Antibody variants against a bacterial antibiotic biosynthesis monooxygenase

The starting design is an antibody Fv that sits against a bacterial antibiotic biosynthesis monooxygenase, mainly through its heavy-chain loops. Every structure here is computed, and every effect rests on a prediction of the interface, not on a measurement.

Starting design: VH: QVQLQESGPGLVKPSETLSLTCTVSGFSPGWVQVHWVRQAPGKGLEWLGVIGFLDVTAYNTPFTSRLTISVDTSKNQFSLKLSSVTAADTAVYYCARIKEYAFDHWGQGTLVTVSS VL: EIVLTQSPDFQSVTPKEKVTITCRASQSIGSNLHWYQQKPDQSPKLLIKHASTLVSGIPSRFSGSGSGTDFTLTINSLEAEDAATYYCQQVDGGIATFGQGTKLEIK

Target sequence: MIGCGLLIRVHARPGREHDVEGFLREGCALVEDEVGTAAWIALRVNCTTFGAFVAFAAEEDRRAHLMGRLTTALLDRSDELFVRPPTIERVDVLGAKLPEAGKRLSHLGDLGY

Structure prediction before any mutation:
Amino acid sequence: MIGCGLLIRVHARPGREHDVEGFLREGCALVEDEVGTAAWIALRVNCTTFGAFVAFAAEEDRRAHLMGRLTTALLDRSDELFVRPPTIERVDVLGAKLPEAGKRLSHLGDLGY
Amino acid sequence: QVQLQESGPGLVKPSETLSLTCTVSGFSPGWVQVHWVRQAPGKGLEWLGVIGFLDVTAYNTPFTSRLTISVDTSKNQFSLKLSSVTAADTAVYYCARIKEYAFDHWGQGTLVTVSS
Amino acid sequence: EIVLTQSPDFQSVTPKEKVTITCRASQSIGSNLHWYQQKPDQSPKLLIKHASTLVSGIPSRFSGSGSGTDFTLTINSLEAEDAATYYCQQVDGGIATFGQGTKLEIK
């Protein structure tokens, strides 16, 4: 199901750390309508270094994301927010464990227990 | 100061390949999307294609078989190649930077005439 | 594919008059529509971004409005230098489209 992804690393300008964190927290809203984006995982590495991992089933979905709203917004704000350009790397996913879509806890009775 | 400038031959023969270069300064070509737009004499603006981050491209549907857009970030250069040209490809060709979905900077344009 | 249709194609105008140009999108694009001015033998120049945001350095007689599918560029008191062709534009998924243009000429 998950076949590829993107590793994103950014380095906040002094005084812009809260703005970078806010941008990454809002990133879920920018990808919400991307059917092909299977996961968005925003990360704080330390007080000035942040990142994200983005997961896709296929390369076509990763390609669409790179043309999408989040990538556009990230690049548009790079001079404002970051001391150097974002590092964005294509990766192959060797394995993944993600929760199933939706919640199943209240439906244990459906399994005959 | 952001600048873009197109360059290339002004005359190209029918059936040959049109090749243009857009030289950029004042921004890193790896950070932004650069689009190509053309305008036939007396006509409107026609979007051709884009190369974006990590060299991802998209082309206007009529051009998908003939158009190649590329970037050489070490030279701050974007390139356009349009194969199998006809007189209908005679136009002024622009490169433009997009920011927040709007084209905030344009090159001055270069006229390419397709003629025998 | 999103199609932008401008109206009118051409308008002959008198200085000091109010001029209105419209752009209609074939489907909703929110407020993600931008306006350009192009004078003869020049590159397009961005006037209005995101439907209504005036770009720095553009005269305040220019304004934009609208959202969804229907958008308007207004020149409140036309000046002679405003004779030009005007284009609307949007981008979706990296794909840009332009309206066909509206040419304004001075009477």
């Amino acid at each position: 199901m998950i076949g590829c992804g993107l590793l994103i690393r950014v380095h906040a300008r002094p005084g812009r750390e809260h703005d970078v964190e806010g941008f990454l927290r809002e990133g879920c809203a920018l990808v919400e309508d991307e059917v092909g984006t299977a996961a968005w995982i925003a990360l704080r590495v330390n007080c000035t270094t942040f990142g994200a991992f983005v997961a896709f089933a296929a390369e076509e979905d990763r390609r669409a994301h790179l043309m999408g709203r989040l990538t556009t917004a990230l690049l548009d704000r790079s001079d404002e927010l970051f001391v150097r350009p974002p590092t964005i790397e294509r990766v192959d996913v060797l394995g993944a464990k993600l929760p199933e879509a939706g919640k199943r806890l209240s439906h244990l009775g459906d399994l005959g227990y | 100061q952001v600048q873009l400038q197109e360059s290339g031959p002004g005359l190209v023969k029918p059936s040959e390949t049109l090749s243009l270069t857009c030289t950029v300064s004042g921004f890193s070509p790896g950070w932004v999307q650069v689009h190509w737009v053309r305008q036939a004499p007396g006509k409107g603006l026609e979007w051709l294609g884009v190369i974006g981050f990590l060299d991802v491209t998209a082309y206007n549907t009529p051009f998908t078989s003939r158009l190649t857009i590329s970037v050489d970030t070490s030279k701050n250069q974007f390139s356009l190649k349009l194969s199998s040209v006809t007189a209908a490809d005679t136009a002024v060709y622009y490169c433009a930077r997009i920011k927040e979905y709007a084209f905030d900077h344009w090159g001055q344009g270069t006229l390419v005439t397709v003629s025998s | 594919e999103i199609v932008l249709t401008q109206s009118p194609d051409f308008q002959s105008v008198t200085p000091k008059e109010k001029v209105t140009i419209t752009c209609r999108a074939s489907q909703s694009i929110g407020s993600n529509l931008h306006w350009y001015q192009q004078k003869p033998d020049q590159s397009p120049k961005l006037l209005i971004k995101h439907a209504s945001t005036l770009v720095s350095g553009i005269p305040s007689r220019f304004s934009g409005s609208g959202s969804g599918t229907d958008f308007t560029l207004t020149i409140n008191s036309l000046e002679a230098e405003d004779a030009a062709t005007y284009y609307c534009q949007q981008v979706d998924g990296g794909i840009a489209t332009f309206g066909q243009g509206t040419k304004l000429e001075i009477k």

Binder residues are marked HC (heavy chain) or LC (light chain), and unmarked residues belong to the target. Numbering runs sequentially along each chain.

In CDR-H1, HC Trp31 lies against Ser78, Asp79, Arg84 and Pro85. CDR-H2 covers a largely hydrophobic patch: HC Phe53 meets Leu75 and Ile88, HC Leu54 meets Leu66, Ile88 and Arg90, and HC Val56 meets Arg63, Leu66 and Met67. The backbone of this loop hydrogen-bonds to both arginines. In CDR-H3, HC Lys99 and HC Glu100 engage Asp76, while HC Tyr101 rests on Thr72. Each mutant is compared with the parent, meaning the best design so far.

1. HC Trp31Phe with HC Glu100Gln scores about level with the parent, which stays. The smaller ring keeps Pro85 but gives up Ser78, Asp79 and Arg84. HC Gln100 holds Asp76 as the glutamate did, through packing and a main-chain hydrogen bond that needs no particular side chain.

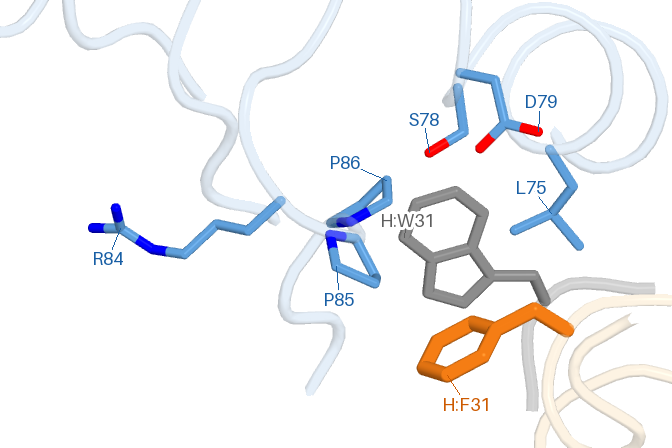
HC Trp31Phe near Ser78, Asp79, Arg84 and Pro85, with the old side chain gray, the new one orange and target residues blue. Only one of the repeated predictions is pictured each time, with dashes for its possible hydrogen bonds; only those that persist from model to model count as bonds in the text.

2. LC Gly93Tyr is predicted to be helpful and is carried forward. The glycine in CDR-L3 only grazes Met67, whereas tyrosine reaches Glu34, Ala64 and Gly68. Its broad ring probably covers surface that was left open. Elsewhere, HC Trp31 trades Ser78, Asp79 and Arg84 for Leu75, and HC Lys99 gains a hydrogen bond to the Asp76 backbone.

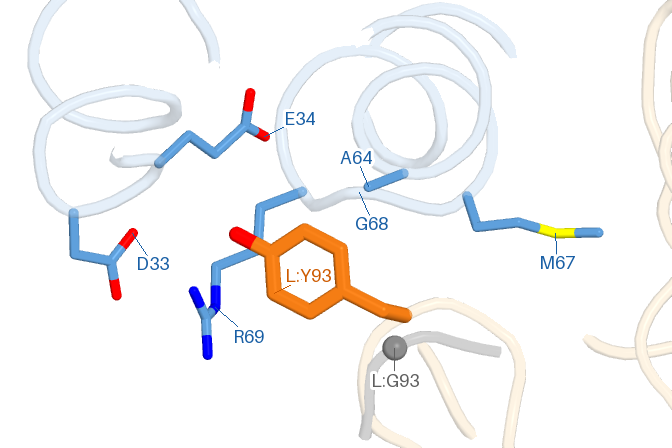
LC Gly93Tyr with target residues Glu34, Ala64, Met67 and Gly68.

3. HC Trp31Phe with HC Tyr101His scores above the parent and replaces it. Both rings lose contacts: HC Phe31 keeps Pro85 without Leu75 or Pro86, and HC His101 keeps Thr72 without Arg69. However, HC Gln33 and HC Val50 now reach Met67, and LC Tyr93 hydrogen-bonds to Glu34. Less bulk may let the neighbouring residues settle closer.

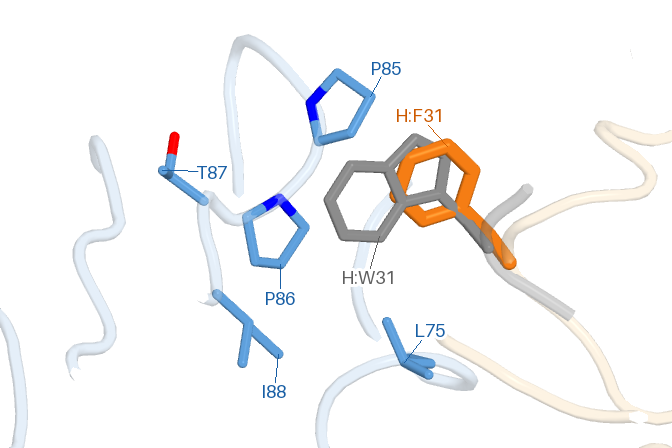
HC Trp31Phe beside target residues Leu75, Pro85 and Pro86.

4. HC Phe31Trp scores below the parent, so phenylalanine stays. Tryptophan regains Leu75 and Pro86, and the contacts alone do not explain the drop. This reversal does isolate HC position 31, showing that the smaller ring is favored in this background.

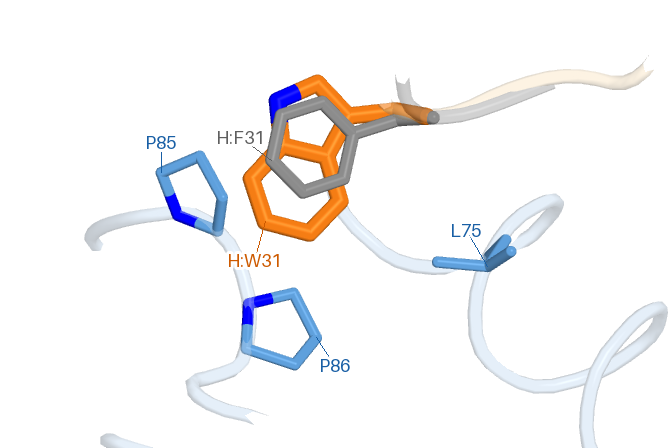
HC Phe31Trp beside target residues Leu75, Pro85 and Pro86.

5. HC Ile98Gln is predicted to be helpful, and this mutant becomes the parent. Isoleucine has no steady contact with the target, and glutamine only brushes Thr72. An amide may suit the surroundings of that hydroxyl better than a hydrocarbon, but no clear contact accounts for the gain.

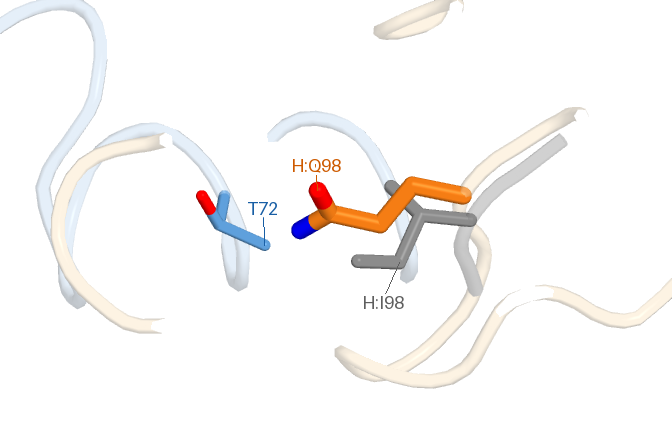
HC Ile98Gln with target residue Thr72.

6. HC Gly52Arg scores far below the parent and is dropped. Where glycine hardly meets Met67, arginine hydrogen-bonds to Thr72 and the backbones of Leu66 and Met67, and presses against Leu66, Met67 and Leu75. Meanwhile HC Gln33 loses Met67 and LC Tyr93 loses Ala64. Wedging a large, charged group into a hydrophobic patch probably costs more than the new bonds return.

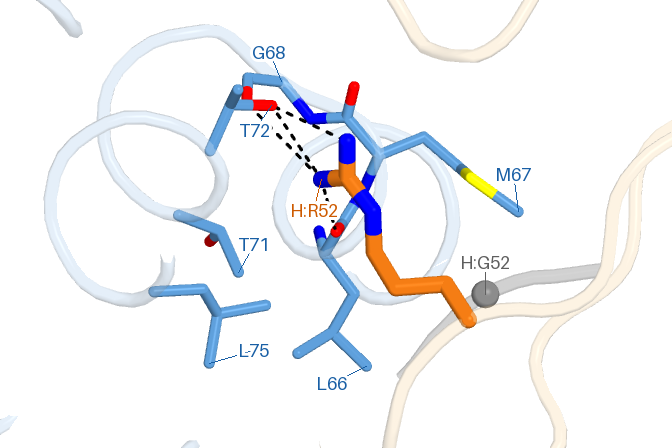
HC Gly52Arg among target residues Leu66, Met67, Thr72 and Leu75.

7. HC Gly52Ile is predicted to be harmful, and glycine is retained. Isoleucine rests on Met67, HC Phe53 gains Leu66 and Thr71, and HC Asp55 forms a salt bridge with Arg90. In exchange, HC Gln33 loses Met67, and HC Leu54 loses Leu66 and its backbone bond to Arg90. Since charged and hydrophobic replacements both fare worse, bulk itself seems to disturb the loop.

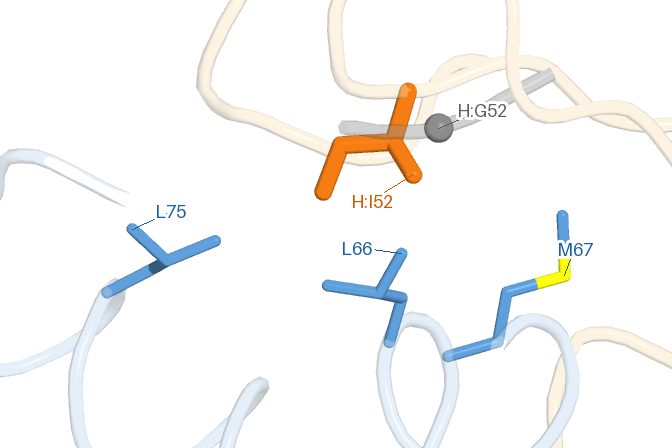
HC Gly52Ile among target residues Leu66, Met67 and Leu75.

8. HC His101Tyr is predicted to be harmless but brings no gain, so histidine stays. Either ring lies against Thr72. Together with mutant 4, this suggests that mutant 3 owes its advantage mainly to HC Phe31.

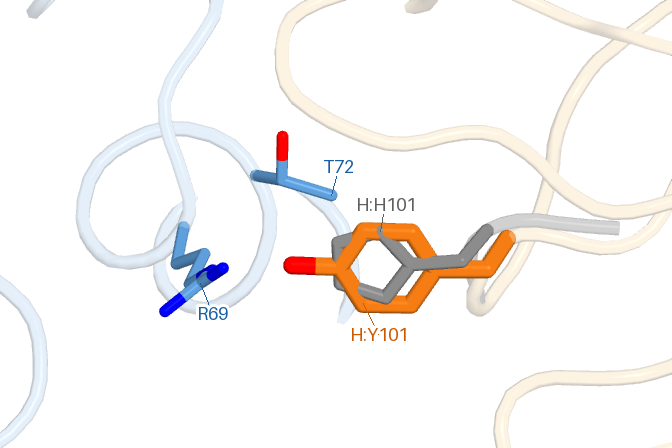
HC His101Tyr with target residues Arg69 and Thr72.

9. With LC Tyr93Asn, the design scores far below the parent, which is kept. Tyrosine hydrogen-bonds to Glu34 and spreads over Glu34, Ala64, Gly68 and Arg69, while asparagine merely skims Met67, Gly68 and Arg69. HC Gln33 also loses Met67. A short amide apparently supplies neither the reach nor the flat surface of the phenol ring.

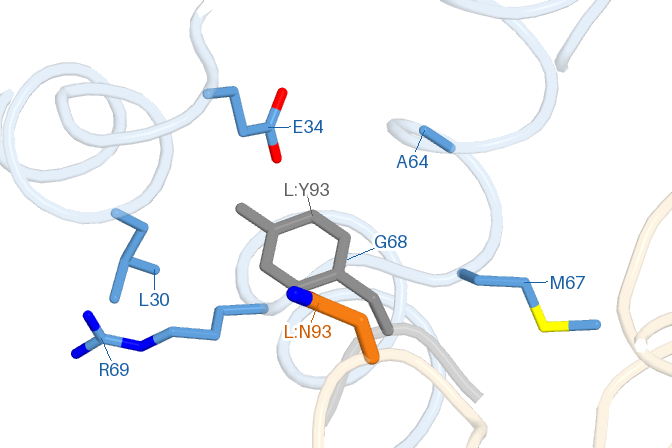
LC Tyr93Asn with target residues Glu34, Ala64, Gly68 and Arg69.

10. HC Lys99Thr with LC Asp92Ile is predicted to be very harmful and is set aside. The short threonine loses lysine's hydrogen bond to the Asp76 backbone, and the uncharged isoleucine loses aspartate's salt bridge to Arg69. Next door, LC Tyr93 gives up its Glu34 bond and its Arg69 contact. Either mutation, or both, could be responsible for the drop.

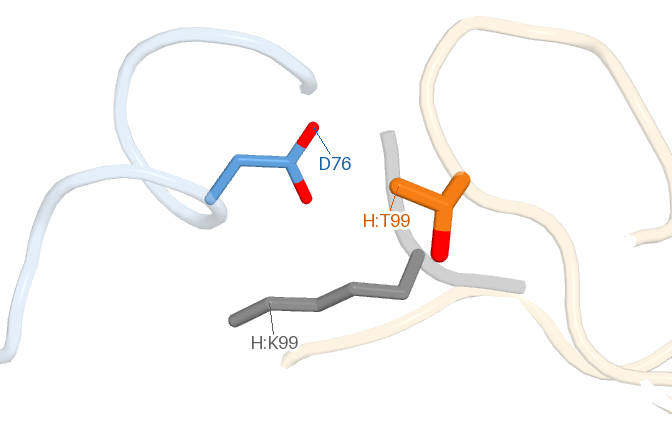
HC Lys99Thr with target residue Asp76.

11. HC Leu54Lys scores about the same as the parent and is not adopted. Lysine exchanges leucine's packing against Leu66 and Arg90 for a hydrogen bond to the Ile88 backbone, while HC Phe53 picks up Leu66. The main-chain bond to Arg90 survives, which may be why such different side chains are tolerated.

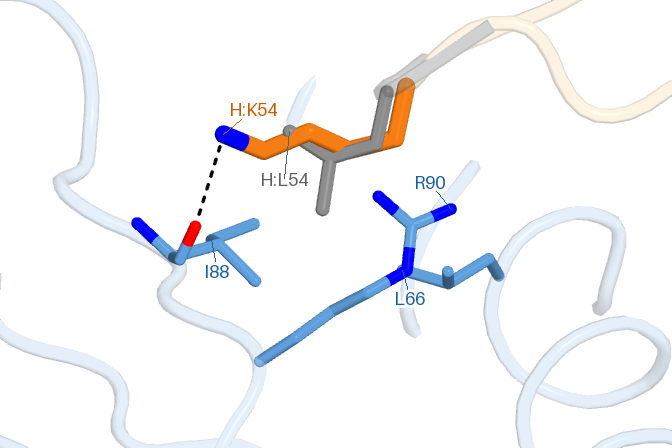
HC Leu54Lys with target residues Leu66, Ile88 and Arg90.

12. Combining HC Phe31Leu and LC Asp92Glu gives a mutant that scores far below the parent, and neither is kept. Leucine still meets Pro85. Glutamate preserves the negative charge, yet the Arg69 salt bridge is lost, and LC Tyr93 again loses its Glu34 bond and Arg69 contact. The length of the acid may therefore matter, although a cost from removing the aromatic ring cannot be excluded.

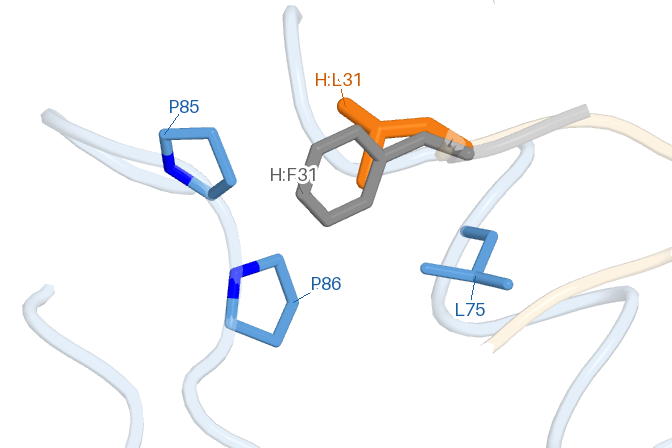
HC Phe31Leu beside target residues Leu75, Pro85 and Pro86.

13. HC Gln33Arg with LC Tyr93Val is predicted to be strongly harmful, so the parent stands. Arginine keeps Met67 and adds hydrogen bonds to Thr72 and the Leu66 backbone, and HC Glu100 gains packing against Asp76. Valine touches Ala64 and Met67 but misses Glu34, Gly68 and Arg69. Given mutant 9, losing tyrosine is a plausible cause, while the effect of arginine alone is unknown.

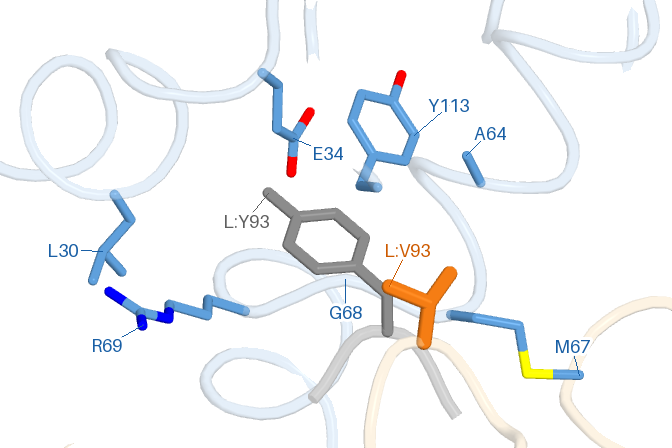
LC Tyr93Val with target residues Glu34, Ala64, Met67 and Arg69.

14. HC Val56Ile with LC Tyr93Gln scores far below the parent and is discarded. Isoleucine meets Arg63, Leu66 and Met67 just as valine does. Glutamine retains only Ala64 among tyrosine's partners, and the salt bridge from LC Asp92 to Arg69 disappears. The contacts point to the light-chain mutation and suggest that these adjacent LC residues support each other.

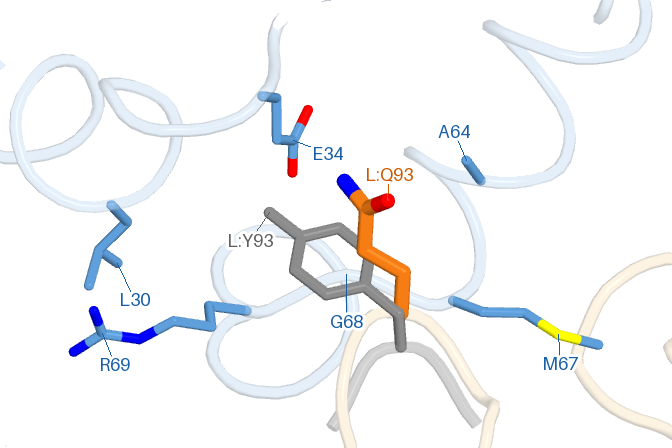
LC Tyr93Gln with target residues Glu34, Ala64, Gly68 and Arg69.

15. The pair LC Tyr93Asn and LC Gly94Asp is predicted to be very harmful and is not carried forward. Asparagine again makes only glancing contacts, with no bond to Glu34. LC Asp94 and HC Ala58 come against Met67 as HC Gln33 and HC Val50 leave it. HC Gln33 also bonds to Thr72 and HC Phe53 meets Thr71, but these additions evidently do not make up for the tyrosine.

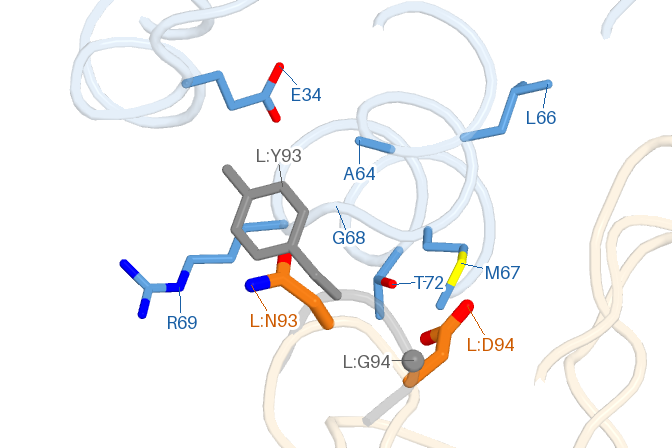
LC Tyr93Asn and LC Gly94Asp with target residues Glu34, Met67, Gly68 and Arg69.

16. HC Phe53Leu scores above the parent and is kept. Leucine holds Leu75 and Ile88 and adds Leu66. Nearby, HC Phe31 gains Leu75 and HC Gln33 hydrogen-bonds to Thr72. A smaller, branched side chain may nest among these aliphatic residues better than a flat ring, leaving room for CDR-H1 to approach.

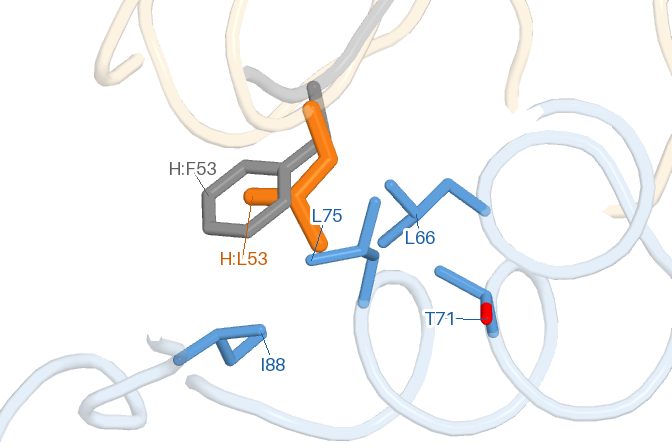
HC Phe53Leu among target residues Leu66, Thr71, Leu75 and Ile88.

Mutant 16 is the best design overall. It scores far above the start, and its interface is predicted with confidence. It carries HC Trp31Phe, HC Phe53Leu, HC Ile98Gln, HC Tyr101His and LC Gly93Tyr.

Final design: VH: QVQLQESGPGLVKPSETLSLTCTVSGFSPGFVQVHWVRQAPGKGLEWLGVIGLLDVTAYNTPFTSRLTISVDTSKNQFSLKLSSVTAADTAVYYCARQKEHAFDHWGQGTLVTVSS VL: EIVLTQSPDFQSVTPKEKVTITCRASQSIGSNLHWYQQKPDQSPKLLIKHASTLVSGIPSRFSGSGSGTDFTLTINSLEAEDAATYYCQQVDYGIATFGQGTKLEIK

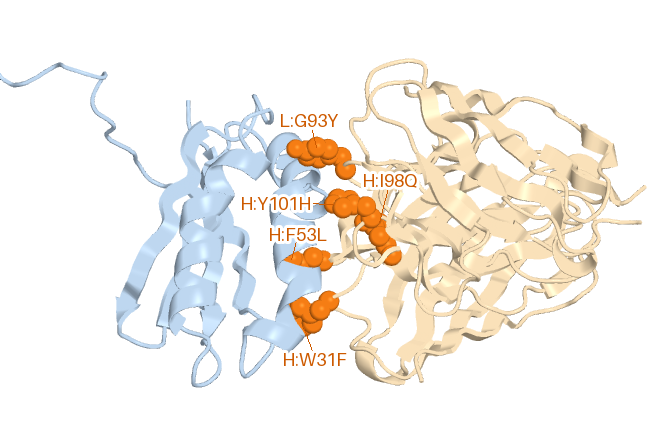
The whole final complex, with the target pale blue, the binder pale orange and side chains that differ from the start as orange spheres.

Against this target, the predictions favor a tyrosine at LC 93, spanning Ala64, Gly68 and Arg69 and bonding to Glu34. On the hydrophobic surface formed by Leu66, Met67, Leu75, Pro85 and Ile88, they favor moderate size: leucine over phenylalanine at HC 53 and, with LC Tyr93 present, phenylalanine over tryptophan at HC 31. HC Gln33, HC Val50 and HC Val56 complete the packing around Met67. Glutamine is preferred to isoleucine at HC 98, for reasons the contacts leave unclear.

LC Asp92 and HC Lys99 supply polar links to Arg69 and Asp76 and look worth preserving, though neither is mutated alone. There is more freedom at HC 101, which accepts histidine or tyrosine, and at HC 54, which accepts leucine or lysine with its backbone bond to Arg90 intact. The predictions argue most clearly against shortening LC Tyr93 or putting a bulky residue in place of HC Gly52, even when the replacement makes new contacts.